A tryptophan set in a loop was the landmark of this site on an NADH:ubiquinone oxidoreductase intermediate-associated protein 30 domain-containing protein from Alphaproteobacteria. Its designed partner was a helical minibinder of 72 residues. All structures and binding changes described here were computed, and none was measured at the bench.

Target sequence: MIRLLFCFIYLFISSSYSMALDFKMLKDENWSFFSDQVMGGKSTGTIEFLSSEKNYIRMSGNVSTENNGGFIQFRHRIKNKVNGNVSKIIIDAKGNNEYYYIHIRTRGTILPWQYYSKKFYATDTWTSVEINLSDFKRSSAFLRDKIKPSSIKSIAIVAFGKNHEAMIEISKITII

Starting binder: DDAEAFKNFLDFLESSGELTRSMYPYYRAARRYVDELEKKNGGRLTAAEEIRIERLLAKVFRKGFKHFDPFQ

Folding the sequences together gives this model.
Amino acid sequence: MIRLLFCFIYLFISSSYSMALDFKMLKDENWSFFSDQVMGGKSTGTIEFLSSEKNYIRMSGNVSTENNGGFIQFRHRIKNKVNGNVSKIIIDAKGNNEYYYIHIRTRGTILPWQYYSKKFYATDTWTSVEINLSDFKRSSAFLRDKIKPSSIKSIAIVAFGKNHEAMIEISKITII
Amino acid sequence: DDAEAFKNFLDFLESSGELTRSMYPYYRAARRYVDELEKKNGGRLTAAEEIRIERLLAKVFRKGFKHFDPFQ
Repeated sequence: MIRLLFCFIYLFISSSYSMALDFKMLKDENWSFFSDQVMGGKSTGTIEFLSSEKNYIRMSGNVSTENNGGFIQFRHRIKNKVNGNVSKIIIDAKGNNEYYYIHIRTRGTILPWQYYSKKFYATDTWTSVEINLSDFKRSSAFLRDKIKPSSIKSIAIVAFGKNHEAMIEISKITII
Repeated sequence: DDAEAFKNFLDFLESSGELTRSMYPYYRAARRYVDELEKKNGGRLTAAEEIRIERLLAKVFRKGFKHFDPFQ
């Protein structure tokens, strides 16, 4: 009898917190696009806010490694502090059967090349991609090894690292 | 090479026209150090050397470079 009560207490301790980024607004100043052109690169692209059966952001363009470049990205600036108990990012994505990256920036990421990164594959159908925060890799030894969730400032979707066409749509980002 | 990437970024900072008087000592220190390492080590950097360069550059960015942050 008493042992079963302790089992119920254990189940309650596992409650989790989540944050869903708002995609319902067609124009949101928390989203920005940029490319390696800010550092002299030649990549081109744009983002579009689209509404059909659901709201989503589409990034499209051409990634070029010319002039030590090789990226385009769009980034959501997080205004509210992320709960320290979260452990995962889930994105609802549709792409062009290419690899993309999630970049996370924190209070400790100051320089343009400082971020935490995880690679993912975007198929040509809507899928949910789940990534543990602990699986992200720091871009620089300057950074702490693991993401502190409460320090997260922004999340970006990045096309990177080779000459290719980028085409990716994101309809939801959840931090849990 | 690692030093060449930092040199290219320092060239970008210089050409931007955004370096202020308060940023310049840290920019100059970073430039000098990267140049020394390029001559000495053929442009390969240890982790400690990278951290030192990044610390100097972080001071440039913290000195009020909102216009200089390309990722805002």

Binder F6, F9, E54 and L57 surrounded that tryptophan, target W113, and the binder's tail reached target R75. Each mutant was compared with the baseline, the best design up to that point.

## Mutant 1: F9Y

F9Y came out behind in the prediction. In binder helix 1, F9 had rested against target M39, P112 and W113. A hydroxyl may have suited these nonpolar neighbours poorly, but the mutant could not be placed reliably.

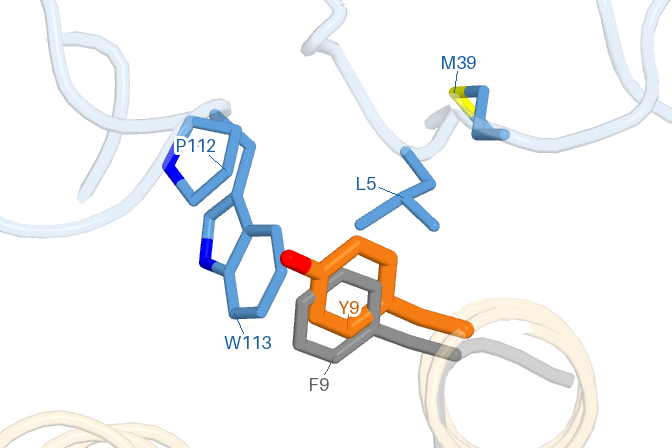
F9Y with target L5, M39, P112 and W113, showing the old side chain in gray, the new in orange and target residues in blue. The close-ups each come from a single predicted structure, whose polar contacts are dashed; the description keeps to bonds found in a majority of the models.

## Mutant 2: E54Y

E54Y was predicted to be harmful. From helix 3, the glutamate had touched target L111, W113 and F142 and hydrogen-bonded to W113, Q114 and S140. No dependable binding mode emerged, perhaps because a bulky, neutral ring could not reproduce the carboxylate's network.

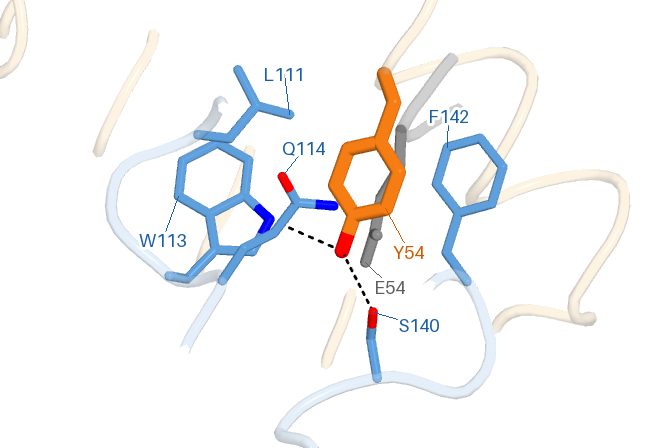
E54Y among target L111, W113, Q114, S140 and F142.

## Mutant 3: E54Y/F71L

E54Y/F71L was inferior by the score. Besides E54, it replaced a tail residue that had met target P112 and formed a backbone hydrogen bond with R75. Placement remained uncertain, so leucine did not rescue the tyrosine.

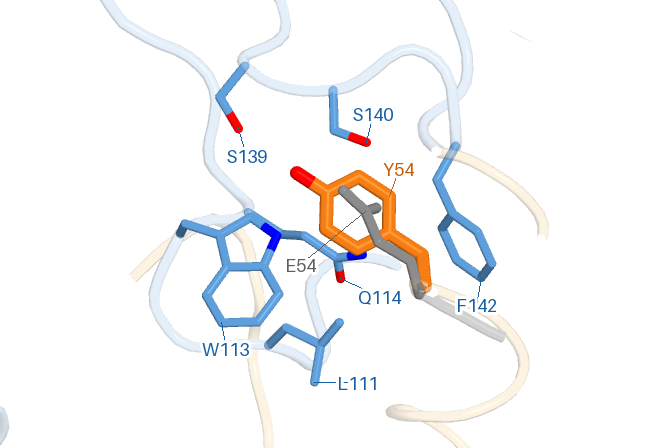
E54Y, overlaid on the earlier pose, near target W113, Q114 and S140.

## Mutant 4: L57Q/Q72E

The predicted effect of L57Q/Q72E was negative. Binder L57 had covered target L111 and W113, whereas Q72 only grazed target F34, R75 and R77. Making a hydrophobic contact polar was a plausible cost, but the model was unreliable and neither substitution was tested alone.

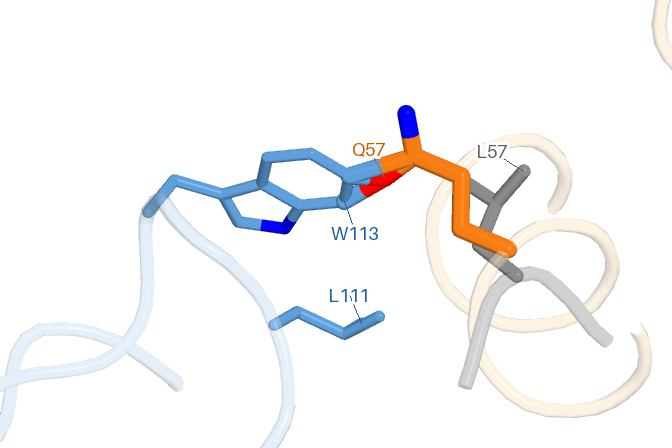
L57Q beside target L111 and W113.

## Mutant 5: R55Q/R62F

R55Q/R62F came out behind. In helix 3, R55 had brushed target F142, and R62 had lain against target I110. Both positive charges disappeared together, and without a trustworthy complex the cause stayed unresolved.

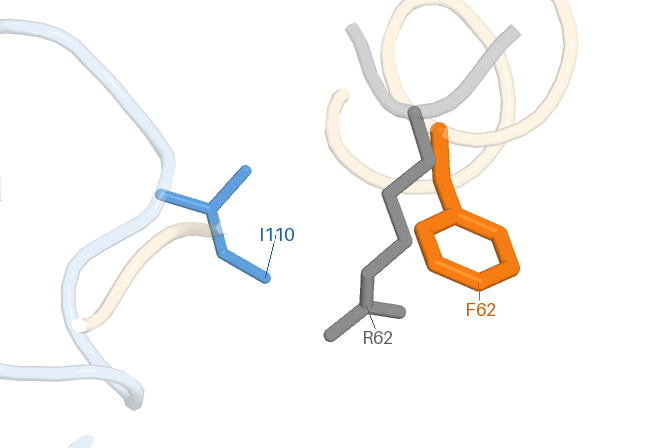
R62F, overlaid on the earlier pose, beside target I110.

## Mutant 6: I51Y

By the score, I51Y was inferior. The helix 3 isoleucine had fitted against target A141 and F142. Tyrosine may have been too large there, although its position could not be established.

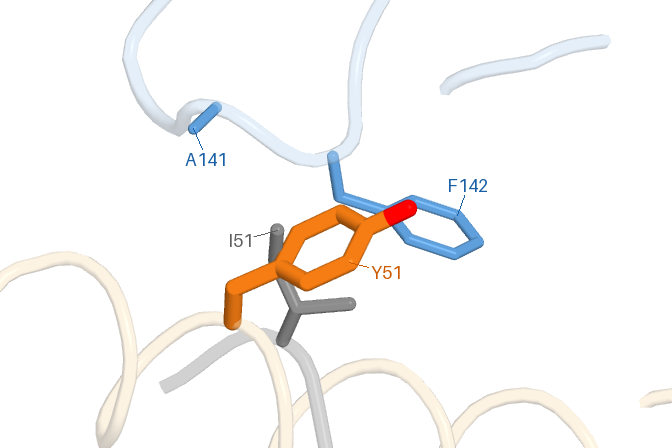
I51Y with target A141 and F142.

## Mutant 7: D2E

D2E came out ahead in the prediction and became the baseline. Neither acid, near the start of helix 1, contacted the target consistently. At the other end, binder F68 gained contact with target P112, while binder P70 met target F34 and formed a backbone hydrogen bond with R75. The contacts did not explain this distant effect.

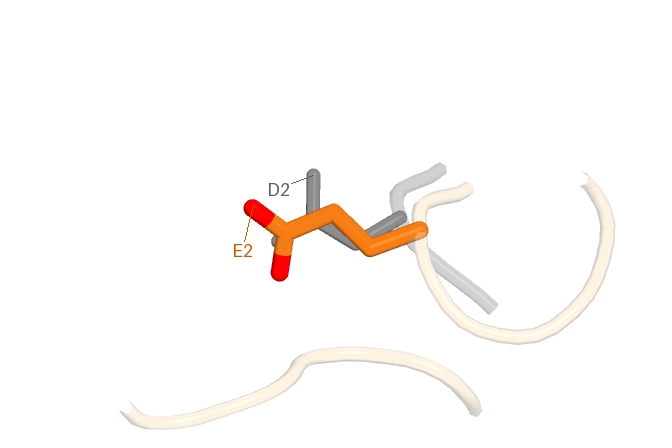
D2E, with no target residue close enough to draw.

## Mutant 8: Q72L

Q72L was predicted to be helpful and was carried forward. The terminal residue exchanged a backbone hydrogen bond to target R75 for packing against P112, while binder F71 took up a backbone bond to R75. Leucine probably offered the proline ring a better nonpolar partner.

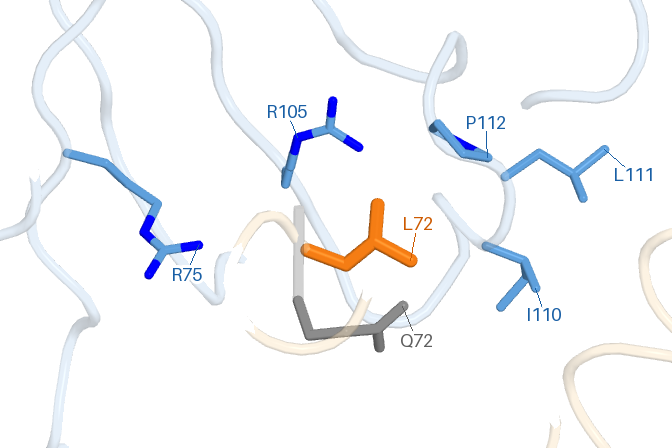
Q72L near target R75, R105, I110, L111 and P112.

## Mutant 9: F61Y

The predicted effect of F61Y was strongly negative. Either ring reached from helix 3 to target I110, L111 and P112, and binder F9 even gained contact with P112. However, binder F68 left P112, P70 lost its bond to target R75, and binder F71 separated from the target's own F71. Accommodating a hydroxyl at this hydrophobic patch may have displaced the tail.

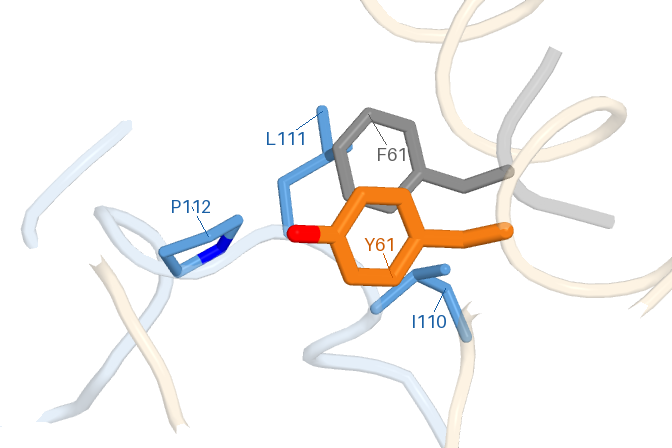
F61Y against target I110, L111 and P112.

## Mutant 10: F12I

F12I fell behind the baseline in the prediction. This helix 1 phenylalanine had originally met target V38 and M39 but no longer made a consistent contact, and isoleucine only skimmed M39. Contacts gained elsewhere, with target P112 and R105, left the decline unexplained.

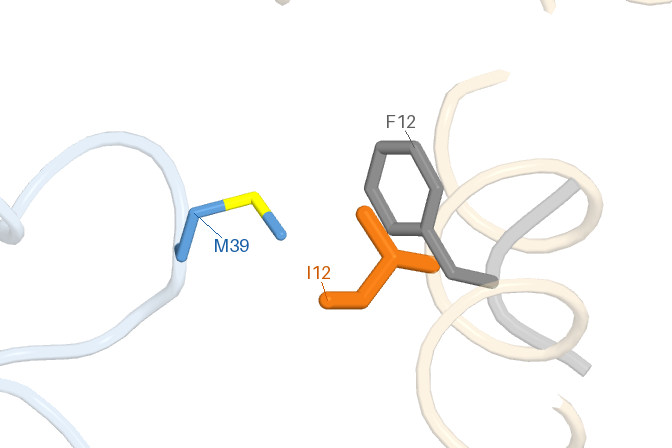
F12I beside target M39.

## Mutant 11: F9I/F71W

F9I/F71W was far inferior by the score. Binder I9 still touched target W113. In the tail, W71 reached target V38 and M39 but abandoned target F71 and traded packing against R105 for a backbone hydrogen bond. Either the smaller helix residue or the larger tail ring could have spoiled the fit.

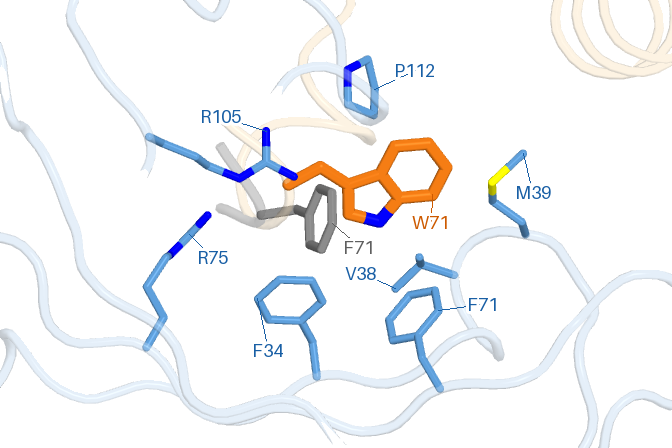
Binder F71W among target F34, V38, M39, F71, R75, R105 and P112.

## Mutant 12: D69R/P70E

D69R/P70E had a positive predicted effect, and both tail substitutions were kept. Binder position 69 gave up its backbone hydrogen bond to target R77, while position 70 gained one and retained its bond to R75. Glutamate may have helped by freeing the backbone from proline's ring or by bringing negative charge near these arginines, but this pair alone could not assign credit.

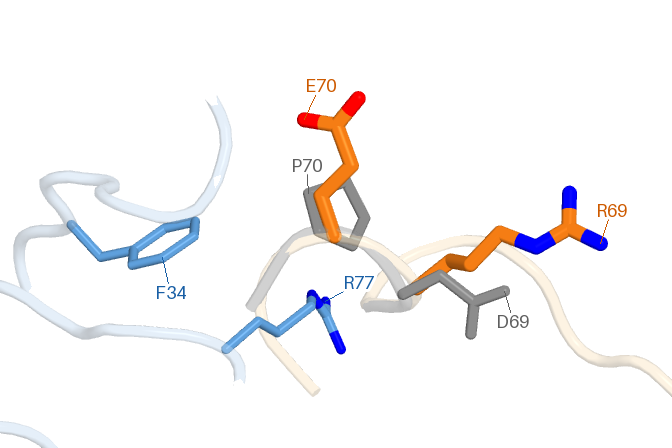
D69R and P70E with target F34 and R77.

## Mutant 13: R69D

The reversion R69D was predicted to be harmless but offered no gain, so R69 stayed. Aspartate restored a backbone hydrogen bond to target R77, which arginine had only brushed. The level result pointed to P70E as the source of the preceding improvement.

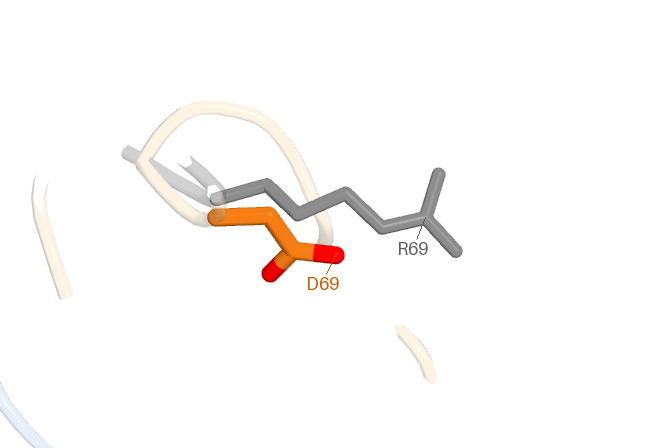
R69D, with no target residue near enough to show.

## Mutant 14: Y33R/F68L

Y33R/F68L came out far behind in the prediction. Position 33, in helix 2, had no lasting target contact in either form. In the tail, L68 lost the contact with target P112, and binder F71 withdrew from target M39, F71 and P112. The F68 ring may have braced the tail, though Y33R could also have disturbed the fold.

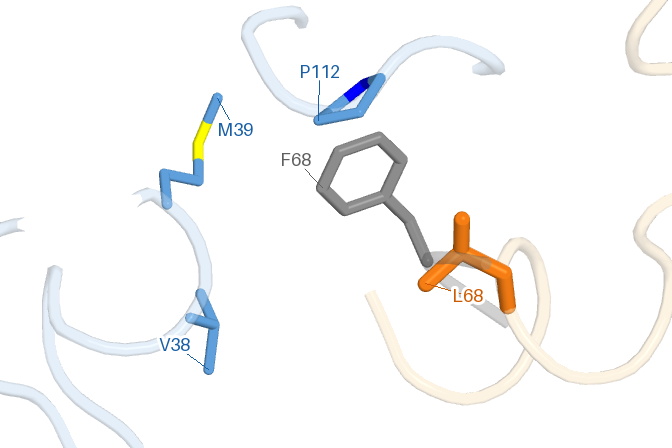
F68L near target V38, M39 and P112.

## Mutant 15: H67R/F71L

H67R/F71L was predicted to be harmful. Binder position 67 lost a glancing contact with target V38. Binder F71 had nestled among target F34, V38, M39, F71, Q73, R105 and P112; leucine kept only F34 and R105, and its backbone bond shifted from R75 to R105. The smaller side chain seemed to underfill this site, although its effect was not isolated.

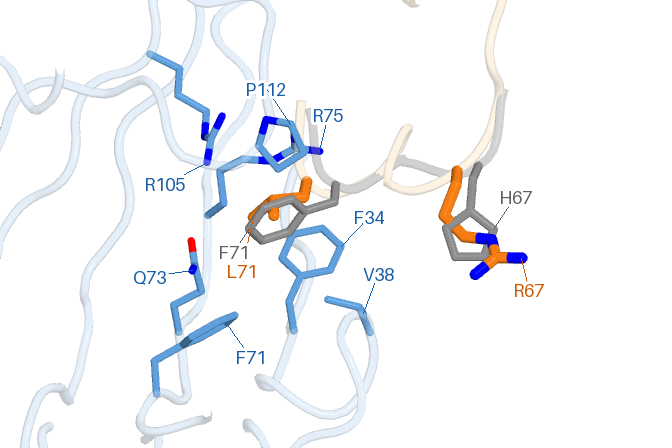
Binder H67R and F71L near target F34, V38, F71, Q73, R75, R105 and P112.

## Mutant 16: E70P

The reversion E70P was markedly inferior by the score. Proline touched target F34 and kept the backbone bond to R75 but lost that to R77, while binder F71 left target M39. This supported glutamate's contribution without distinguishing charge from backbone geometry.

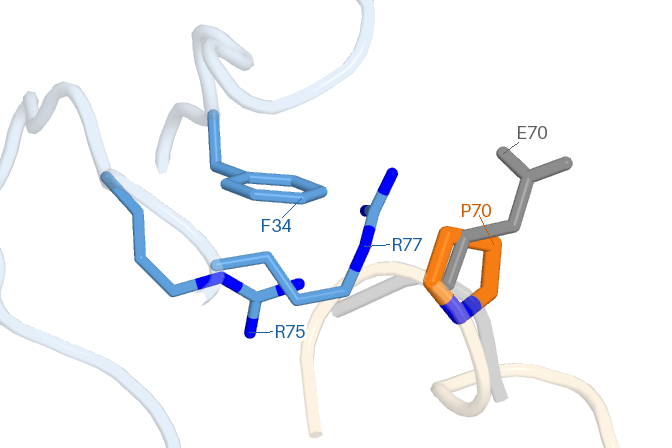
E70P with target F34, R75 and R77.

## Mutant 17: F9Y/R69D

For F9Y/R69D, the predicted effect was sharply negative. Binder Y9 touched target P112 as well as W113, and the backbone bond to target R77 passed from binder E70 to D69. Because R69D alone had been neutral and F9Y had fallen behind before, tyrosine was the likelier cause.

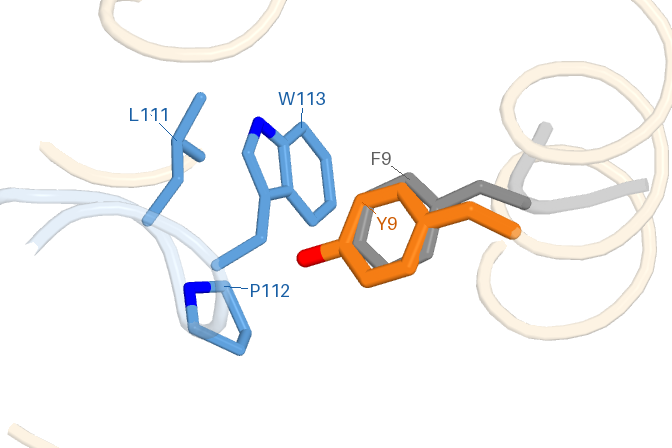
F9Y beside target L111, P112 and W113.

## Mutant 18: R52E

R52E was predicted to be very harmful. Neither side chain at this helix 3 position engaged the target consistently. Binder E70 nevertheless lost its bond to target R77, and the tail gained contacts with target V38 and R105. The charge reversal may have acted within the binder, but no direct contact explained it.

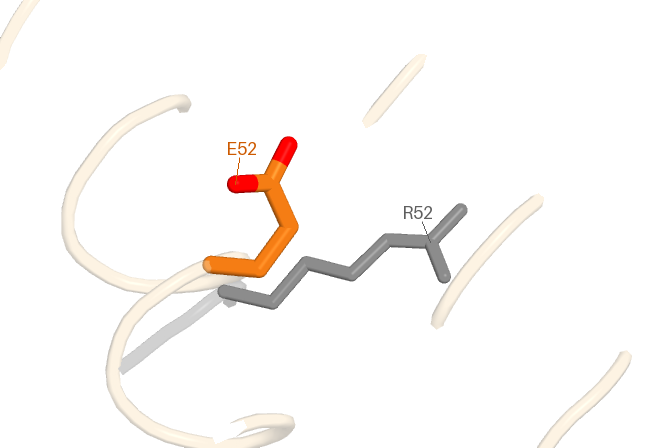
R52E, with no target residue within drawing distance.

## The resulting design

The best design carried D2E/D69R/P70E/Q72L. It came out far ahead of the start in the prediction, with a confidently modelled interface.

Final binder: DEAEAFKNFLDFLESSGELTRSMYPYYRAARRYVDELEKKNGGRLTAAEEIRIERLLAKVFRKGFKHFREFL

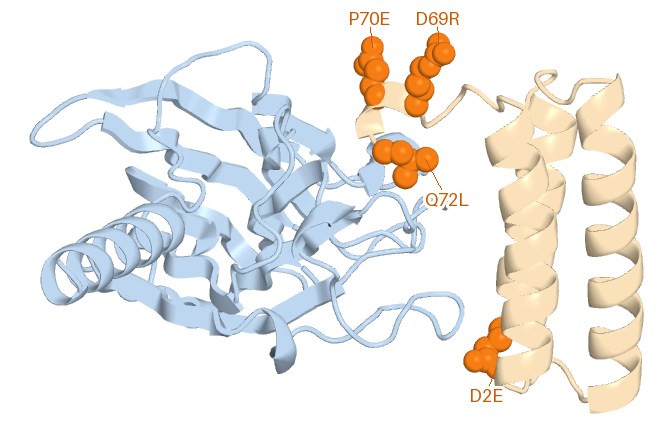
The final complex, with the target pale blue, the binder pale orange and side chains changed from the start as orange spheres.

The predictions favored a nonpolar surface around the target loop from I110 to W113, supplied by binder F6, F9, L57, A58 and F61, with I51 beside target A141. Within that surface, a glutamate at binder position 54 provided hydrogen bonds to target W113, Q114 and S140. In the tail, they favored glutamate at 70 near target R75 and R77, phenylalanine at 71 in the site around target F34, and hydrophobic F68 and L72 against target P112. Position 69 accepted either arginine or aspartate.

The predictions argued against tyrosine at binder positions 9, 51, 54 and 61, isoleucine at 12, proline at 70 and glutamate at 52. Replacing binder L57, F68 or F71 also looked unfavorable, though that evidence came only from paired substitutions.